Design review of a minibinder against a Bhargavaea STAS domain protein

The target is a STAS domain-containing protein from Bhargavaea, and the sequence used may represent one domain of it: MNDHLTREEMQQTIDQLRQQVGELESLISQMMVPIIPSIMPDTILVPFAGELTPEFSQNVVSKVLNHVAVTGTQIAILDFTALSIENPDSLSVFGRAVEELSASLSLMGIEVITVGFTPHFAREVALSGLPFVNKLKSFSTFRSALQHLMKERGMELTGANK

Its site combines short helices with neighboring loops, offering nonpolar side chains, a few charges and exposed backbone. The starting design is a helical minibinder of 87 residues: SNMTPEELEKERKKLLKKLDKIRKKAGKILLAYGYTKKEVEKILRNGGGISAVLHSLPDSKKFEKLIDDYDEYYERYQKIEKEIANQ

Predicted starting complex, target first:
């Protein structure tokens, strides 16, 4: 029956399609979580946007860690302002991803700052019992976090452009 | 800077008193915003989460001084704890 695929041929096609979908999802994930250098050269901004999947969370962690491994990053600002968390299971997966990222960054001597928690997300993070919450340094906005960092380093930054 | 073990413990106790005073006030604020007593107890046990939840509130500007004081004392407290652990 040349018009019908065998079971083996259909399975091979399914496997190829699954691989292509996985590769496309990885690419979309990289496009959805840009790593943005801040005006402070040792600081990056990592905005989180869209809906969460386990694959997205894994890809975010890998992308950030790969970036900081080849740069002089000392501070990572994780921005959750645009994050949409509709599903409780997604919150748990995301919380674990942030924990993994924060723990890995801390081992590398990189300070982690969070900004833009919604009231619901902040509540769930604070109640999660995840270890990273003990070291959580949080601000309402990216602007507030940047102002804090500039105050800590103001003398160095104000002298650089003369 | 280089504090003796006795000086570190004294500063730790001083900061802890300041933190506990703010935690009591933070607990009242969280109850007013609809947190349950059990949730407040759990959040107050973990000092890092207090800043996050207070910063997330609709009227967080009203508590900006309280949050700034808490963040300063908590950061200093964690540095002291880390120094004591390294002794």
């Amino acid at each position: 029956m040349n018009d019908h695929l065998t079971r083996e041929e259909m399975q091979q096609t399914i496997d190829q399609l699954r691989q292509q979908v996985g590769e496309l999802e990885s690419l979309i994930s990289q496009m959805m979580v840009p790593i943005i250098p801040s005006i402070m050269p040792d600081t990056i901004l990592v905005p989180f946007a869209g809906e969460l999947t386990p694959e997205f969370s894994q890809n975010v962690v890998s992308k950030v860690l790969n970036h900081v491994a080849v740069t002089g990053t000392q501070i990572a600002i994780l921005d959750f302002t645009a994050l949409s968390i509709e599903n409780p299971d997604s919150l748990s997966v995301f919380g674990r991803a942030v924990e993994e990222l924060s723990a890995s960054l801390s081992l590398m001597g990189i300070e982690v700052i969070t900004v833009g928690f919604t009231p619901h997300f902040a509540r769930e993070v604070a109640l999660s019992g995840l270890p990273f919450v003990n070291k959580l340094k949080s601000f309402s906005t990216f602007r507030s976090a940047l102002q804090h960092l500039m105050k800590e380093r103001g003398m160095e930054l104000t002298g650089a452009n003369k | 800077s280089n504090m003796t073990p006795e000086e570190l413990e004294k500063e730790r106790k001083k900061l802890l008193k300041k933190l506990d005073k703010i935690r009591k006030k933070a607990g009242k604020i969280l109850l007013a915003y609809g947190y349950t007593k059990k949730e407040v107890e759990k959040i107050l046990r973990n000092g890092g989460g207090i800043s996050a939840v207070l910063h997330s509130l609709p009227d967080s500007k009203k508590f900006e001084k309280l949050i700034d004081d808490y963040d300063e004392y908590y950061e200093r407290y964690q540095k002291i704890e880390k120094e004591i652990a390294n002794q």

All structures and outcomes here are computed predictions, not measurements.

At the start, binder Y35 rests against target R123, while helix 2 forms a salt bridge from E39 to R123 and covers target A126 and L127 with I43. Binder K42 hydrogen bonds to the L127 backbone. On helix 3, A52, V53 and H55 meet target F117, A122 and the S138 to S140 loop, respectively. On helix 4, Y74 and Q78 bond to the backbone of target N134, and E75 pairs with target K137. Each candidate is made from, and compared with, the best design so far, called the reference.

The first candidate carries E39Y, K42E, A52D and Q78F, and its predicted engagement of the target is about unchanged. The binder adopts a different pose, in which positions 39, 42 and 52 have no steady contact. F78 trades the hydrogen bond to target N134 for packing on A122, L136 and S138. The new packing may offset the losses, but the starting design remains the reference.

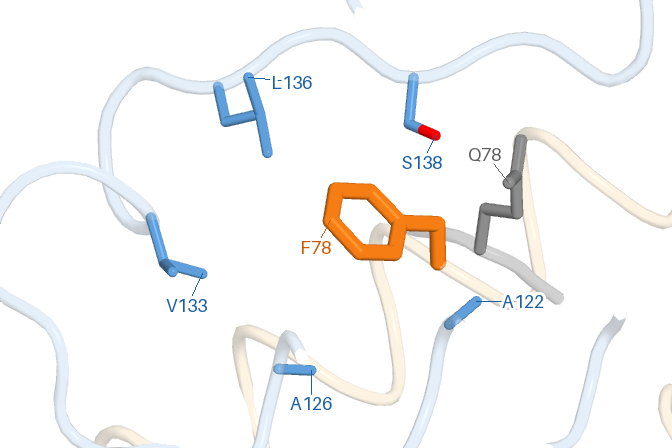
Q78F near target A122, L136 and S138, with the old binder laid onto the new pose, the old side chain gray, the new one orange and target residues blue. Dashes in these pictures mark polar contacts in a single prediction; the text follows the consensus of the predictions, so the two can differ.

With G49Q and Q78I, the complex is predicted to be far looser than with the reference. Binder G49, in a loop, only grazes target A126 and V133, whereas Q49 bonds to the backbone of target T81 in a changed pose. I78 lies against target S138 and cannot make the glutamine's hydrogen bond. A long side chain may not fit at position 49 in the original pose, though neither mutation is tested alone.

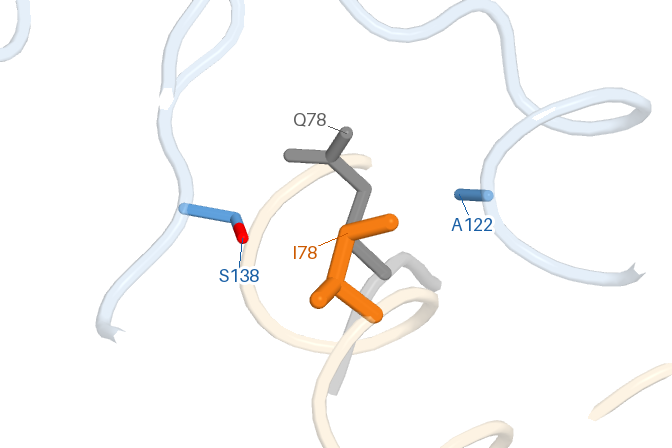
Q78I in an overlay of the two designs, with target A122 and S138.

Think of E39G with Y74R as a large downgrade to predicted binding. The candidate has no reliable placement on the target, so only the old contacts offer clues. Glycine removes the carboxylate that pairs with target R123 and tends to destabilize helices, while arginine replaces an aromatic residue bonded to the target N134 backbone.

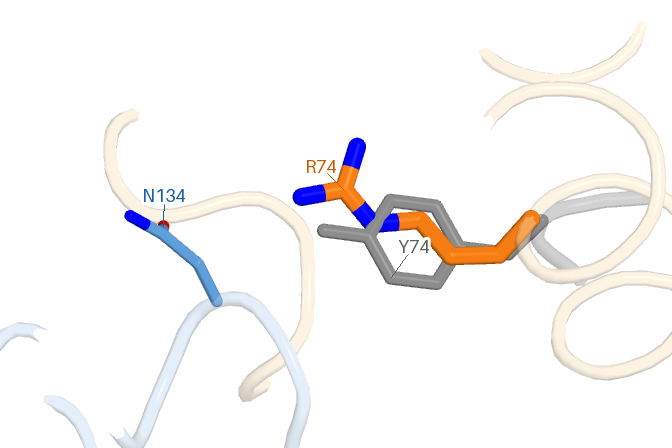
Y74R laid onto the earlier pose, beside target N134.

For K42W and N46Q, both on helix 2, the computed verdict is a large loss. In the reference, K42 bonds to target L127 and N46 brushes V133 and N134. A bulky tryptophan may be hard to accommodate here, but the modelled pose is too uncertain to show what either new residue does.

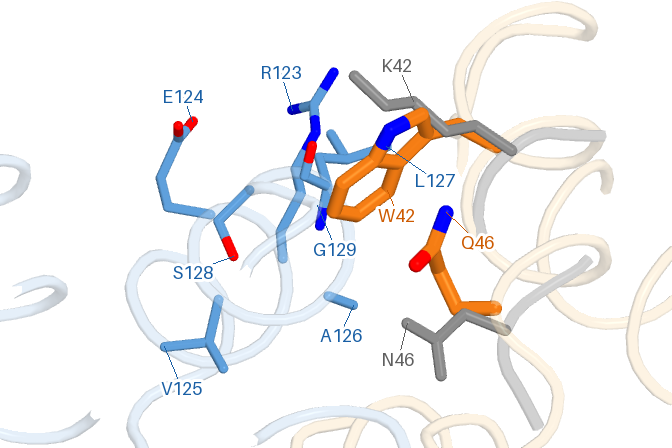
K42W and N46Q laid onto the earlier pose, along target R123 to G129.

Binding after H55N and Y74F is predicted to be stronger. N55 keeps the hydrogen bond to the target S138 backbone and the packing on F139 and S140, while giving up the bonds to S140. F74, lacking the hydroxyl, exchanges its bond to target N134 for packing on K135, whose long aliphatic stem suits a nonpolar ring. Elsewhere, binder N46 and G49 gain bonds to the backbones of target L127 and N134 as binder K42 and Q78 lose theirs. The benefit could come from either mutation, and both carry forward in the new reference.

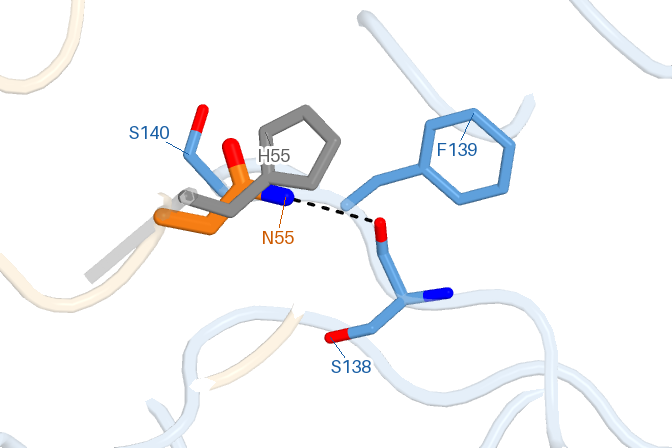
H55N with target S138, F139 and S140.

Modelled engagement by the E39N and N46E candidate wanes sharply. The pose changes, and neither position holds a steady contact. The salt bridge to target R123 is gone, as are the bonds from binder N46 to the A126 and L127 backbone. An asparagine amide can donate hydrogen bonds to backbone carbonyls and a glutamate cannot, which plausibly contributes.

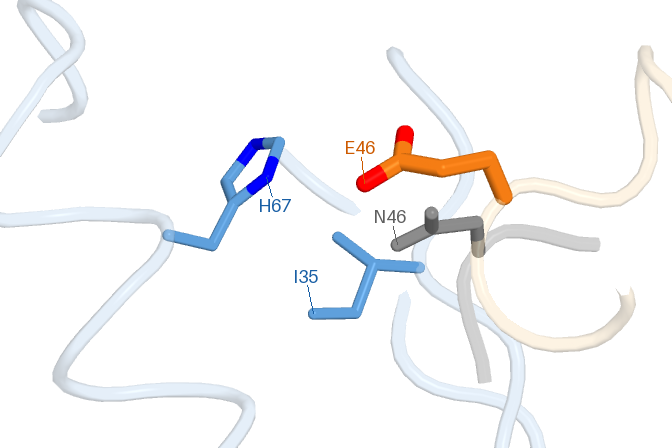
N46E in an overlay of the two designs, with target I35 and H67.

The complex bearing K42I and E75D is expected to be looser than the reference complex. I42 still leans on target L127, and D75 still pairs with target K137, but the shorter acid now lies near target E111 as well as E152. Binder N46 also loses its backbone bonds. Charge repulsion and those lost bonds may outweigh the gains, which include a salt bridge from binder K79 to target E152.

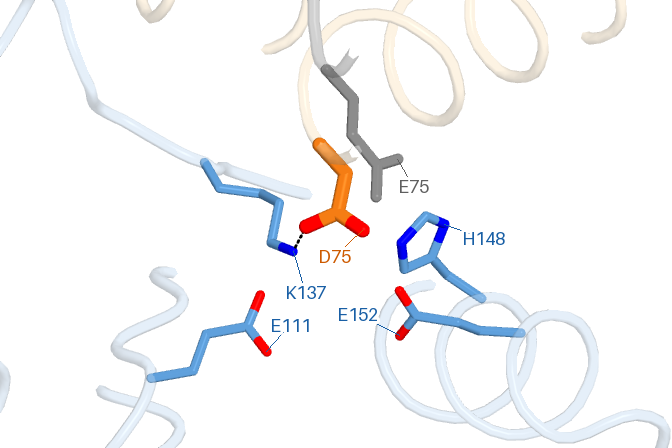
E75D among target E111, K137, H148 and E152.

Think of G49S, A52I, D68E and E75W together as an upgrade to predicted binding. S49 settles against target A126, and I52 extends beyond the alanine's contact with target F117 to reach A122 and V133. W75 gives up the salt bridge, removes an acid from beside target E152 and lies along target N134 to K137. Position 68 has no steady contact before or after. Broader nonpolar packing is a reasonable explanation, although no single mutation can be credited. All four enter the reference.

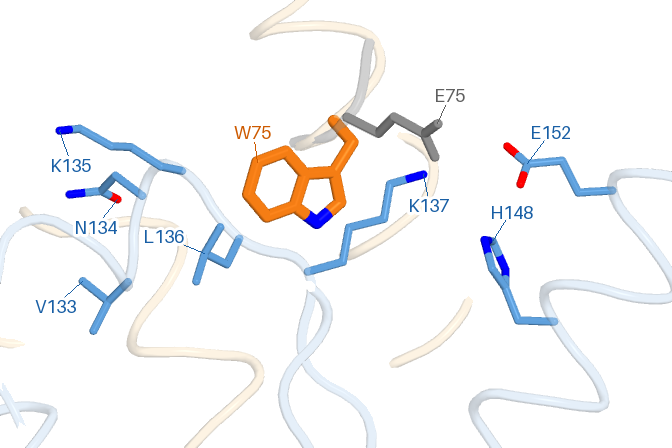
E75W with target V133 to K137, H148 and E152.

For K38E and D71R, the computed verdict is a loss. Position 38 makes no lasting contact in either form. On helix 4, D71 only skims target S138, whereas R71 bonds to its backbone and rests on F139. Meanwhile, binder K42 loses the bond to target L127 that it has regained in this reference, and W75 slips off target N134, so the added contacts appear to come at a price.

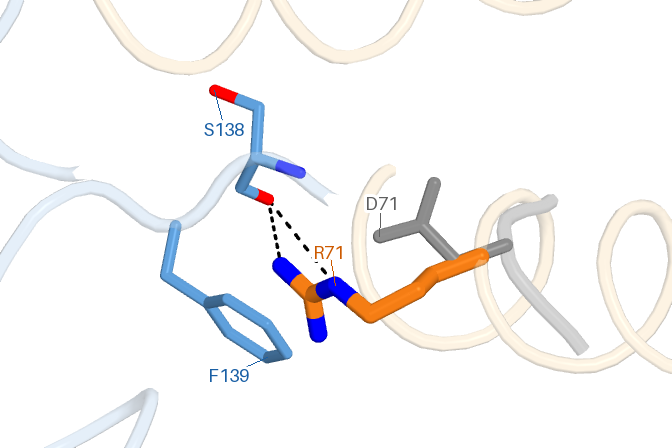
D71R beside target S138 and F139.

Binding after A32K and D71R is predicted to be weaker. Position 32, on helix 1, stays out of the interface. R71 again meets target F139, and binder W75 loses its packing on target N134 and L136. Both R71 candidates fare worse and both disturb W75, which casts suspicion on the arginine without isolating it.

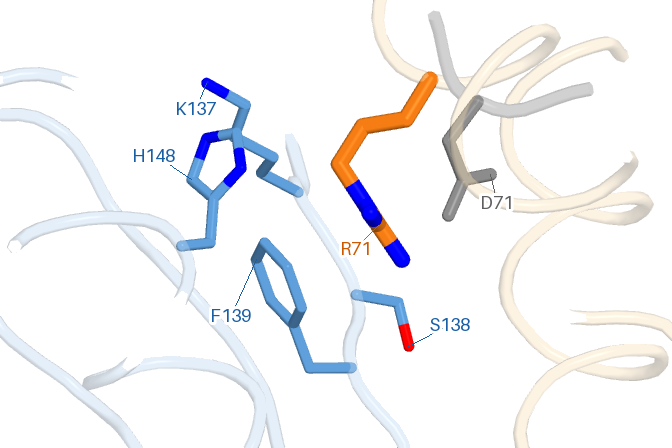
D71R with target K137, S138, F139 and H148.

With N46M and D71S, predicted engagement wanes. N46 has only a glancing contact with target N134 in this reference, while M46 packs against G129, V133 and N134. S71 holds no steady contact, and binder I43 comes away from target A126. With packing both gained and lost, the contacts do not clearly explain the decline.

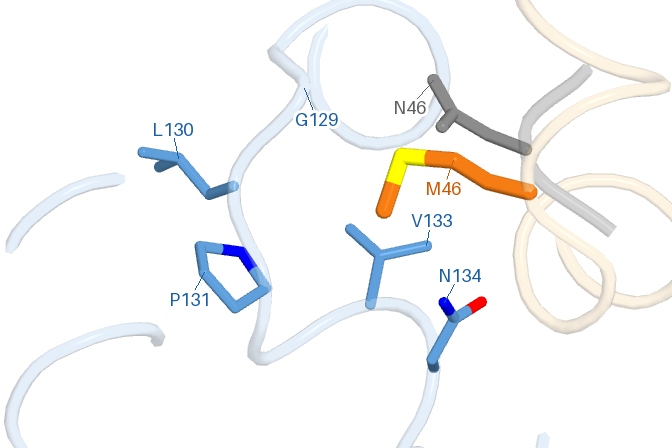
N46M near target G129, V133 and N134.

The complex bearing T36F, I52V, N55L and S56Q is predicted to be far looser, and no dependable pose emerges. Valine shortens the side chain that covers target F117, A122 and V133, and leucine removes a polar group beside target F139 and S140. The other two mutations enlarge residues that just reach the target, T36 at R123 and S56 around F117 and P119. Lost packing and crowding are both possible causes.

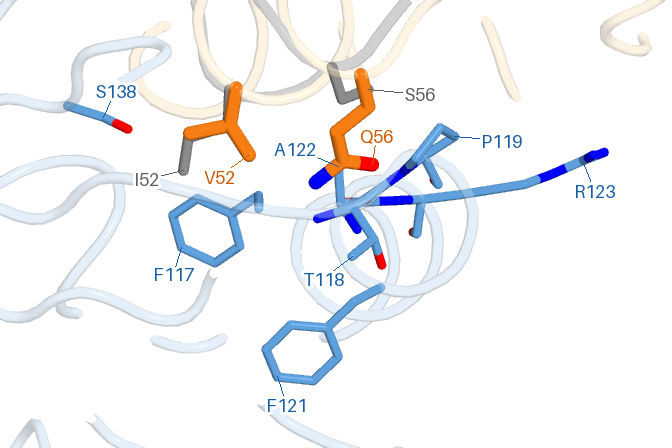
I52V and S56Q laid onto the earlier pose, near target F117, T118, P119 and A122.

Think of E39R with N46H as a large downgrade to expected binding. The binder cannot be placed with confidence. Arginine puts a positive charge where E39 pairs with target R123, so repulsion is a natural suspect, though the histidine ring near target N134 may also play a part.

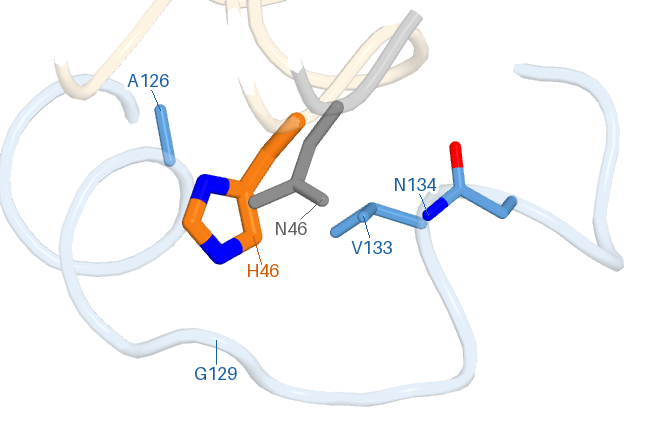
N46H laid onto the earlier pose, with target A126, G129, V133 and N134.

For N46R, S49A, I52L and Q78R, the computed verdict is a loss. R46 bonds to target N134 and to the backbone of A126 and L130, A49 stays on A126, and L52 spreads over a wider patch that includes target V125 and L136. However, R78 exchanges a bond to the target N134 backbone for a position near the like-charged K135. Binder G48 and W75 also lose their hold on N134. These costs may exceed the value of the new contacts.

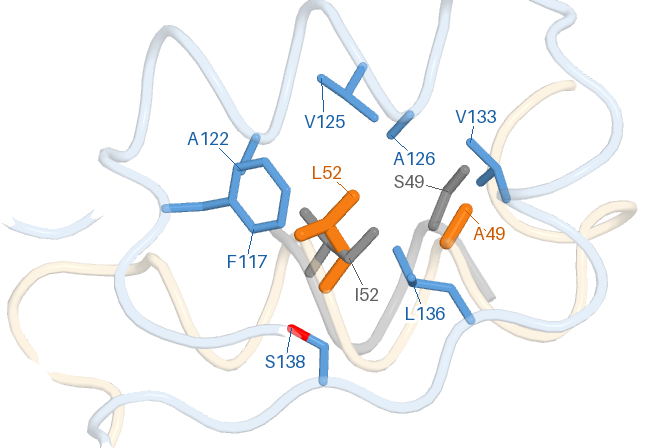
I52L and S49A with target F117, A122, V125, A126, V133 and L136.

Binding after G34A and S49L, both in loops, is predicted to be far weaker. Position 34 remains at the fringe of target R123. L49 contacts target N134 as well as A126, but binder G48 loses its backbone bond to N134, and W75 loses packing on N134 and L136. Leucine may be too large for this spot, in keeping with the earlier glutamine, although losing a flexible glycine at position 34 could also matter.

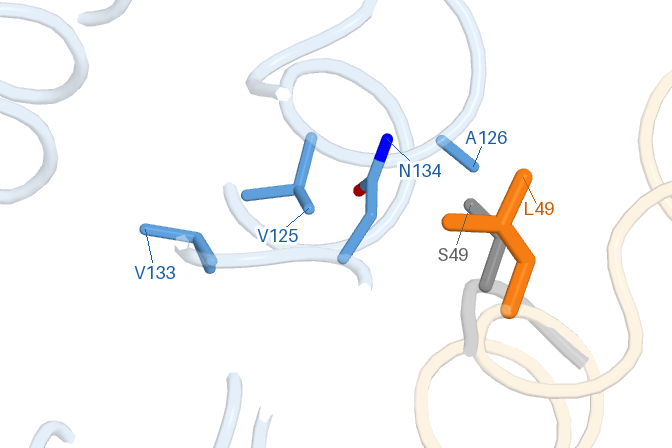
S49L among target V125, A126, V133 and N134.

Modelled engagement by the Y33H and S60A candidate intensifies. Position 33, on helix 1, has no steady target contact in either form, and A60, on helix 4, drops the serine's faint contact with target S140. The shifts occur elsewhere: binder N46 takes over from K42 in bonding to the target L127 backbone, and S49 moves from target A126 to N134, replacing G48 as its backbone partner. Direct contacts do not explain the gain, which may reflect a change in how the helices sit. This candidate becomes the reference.

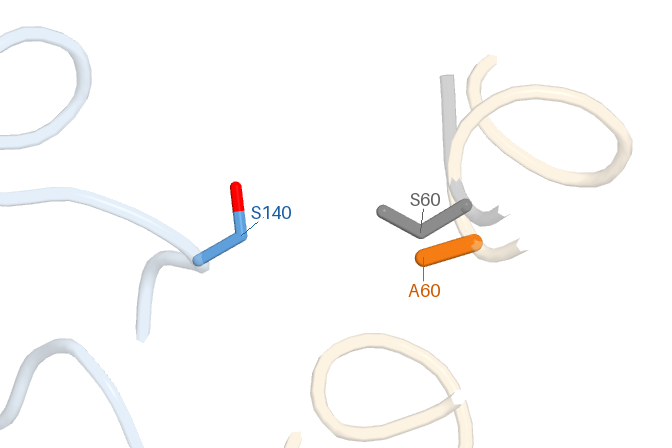
S60A beside target S140.

The complex bearing G34F, K42M, G47S and S56G is expected to be far looser, and its pose is unresolved. In the reference, K42 lies on target L127 and S56 on target F117, while G34 and G47 sit at the edges of target R123 and N134. Replacing two loop glycines while putting one into helix 3 could distort the binder, besides removing the side chain that position 56 offers to F117.

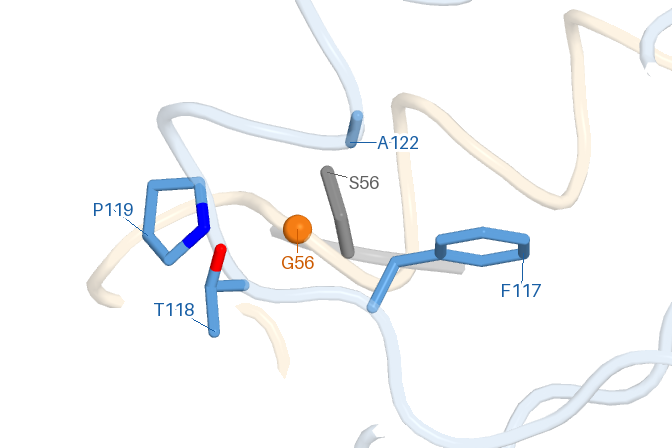
S56G laid onto the earlier pose, with target F117, T118, P119 and A122.

The best design overall carries Y33H, G49S, A52I, H55N, S60A, D68E, Y74F and E75W. It is predicted to bind far better than the start, with a confidently modelled interface, and its sequence is: SNMTPEELEKERKKLLKKLDKIRKKAGKILLAHGYTKKEVEKILRNGGSISIVLNSLPDAKKFEKLIEDYDEYFWRYQKIEKEIANQ

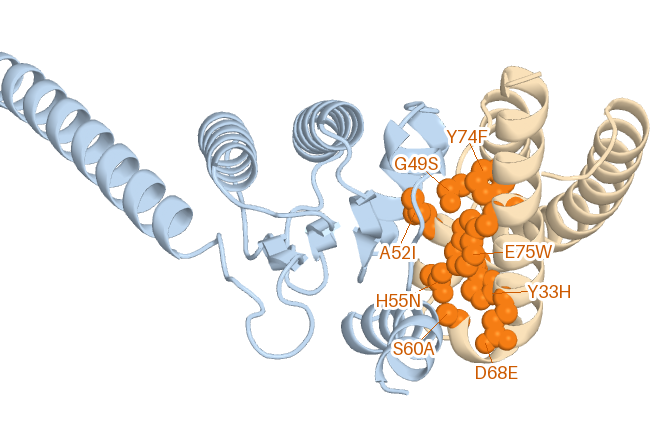
The whole final complex, with the target pale blue, the binder pale orange and side chains that differ from the start as orange spheres.

The predictions favor a binder that covers the target's nonpolar patch and hydrogen bonds to the backbone around it. Binder I52, V53 and I43 supply medium-sized aliphatic side chains for target F117, A122, A126 and L127. Compact polar residues line the margins, with binder N46 bonding to target L127, S51 bonding to S138, N55 against F139 and S140, and S56 against F117. Aromatic residues at binder positions 74 and 75 suit target K135, K137 and H148. A small residue at position 49 appears to let the binder's loop backbone approach target N134. Target R123 is best served by an acid at position 39, with binder Y35 alongside: every candidate that replaces E39 changes or loses the pose, and only one holds level.

The predictions disfavor candidates with a bulky residue at position 49, arginine at position 71, replacements for N46 or the loop glycines at 34 and 47, or like charges brought near target R123, K135 or the E111 and E152 pair. These are inferences from mutations made in groups. Several candidates add contacts and still fare worse, so a new side chain is most promising when it leaves the existing contacts around target L127 and N134 intact.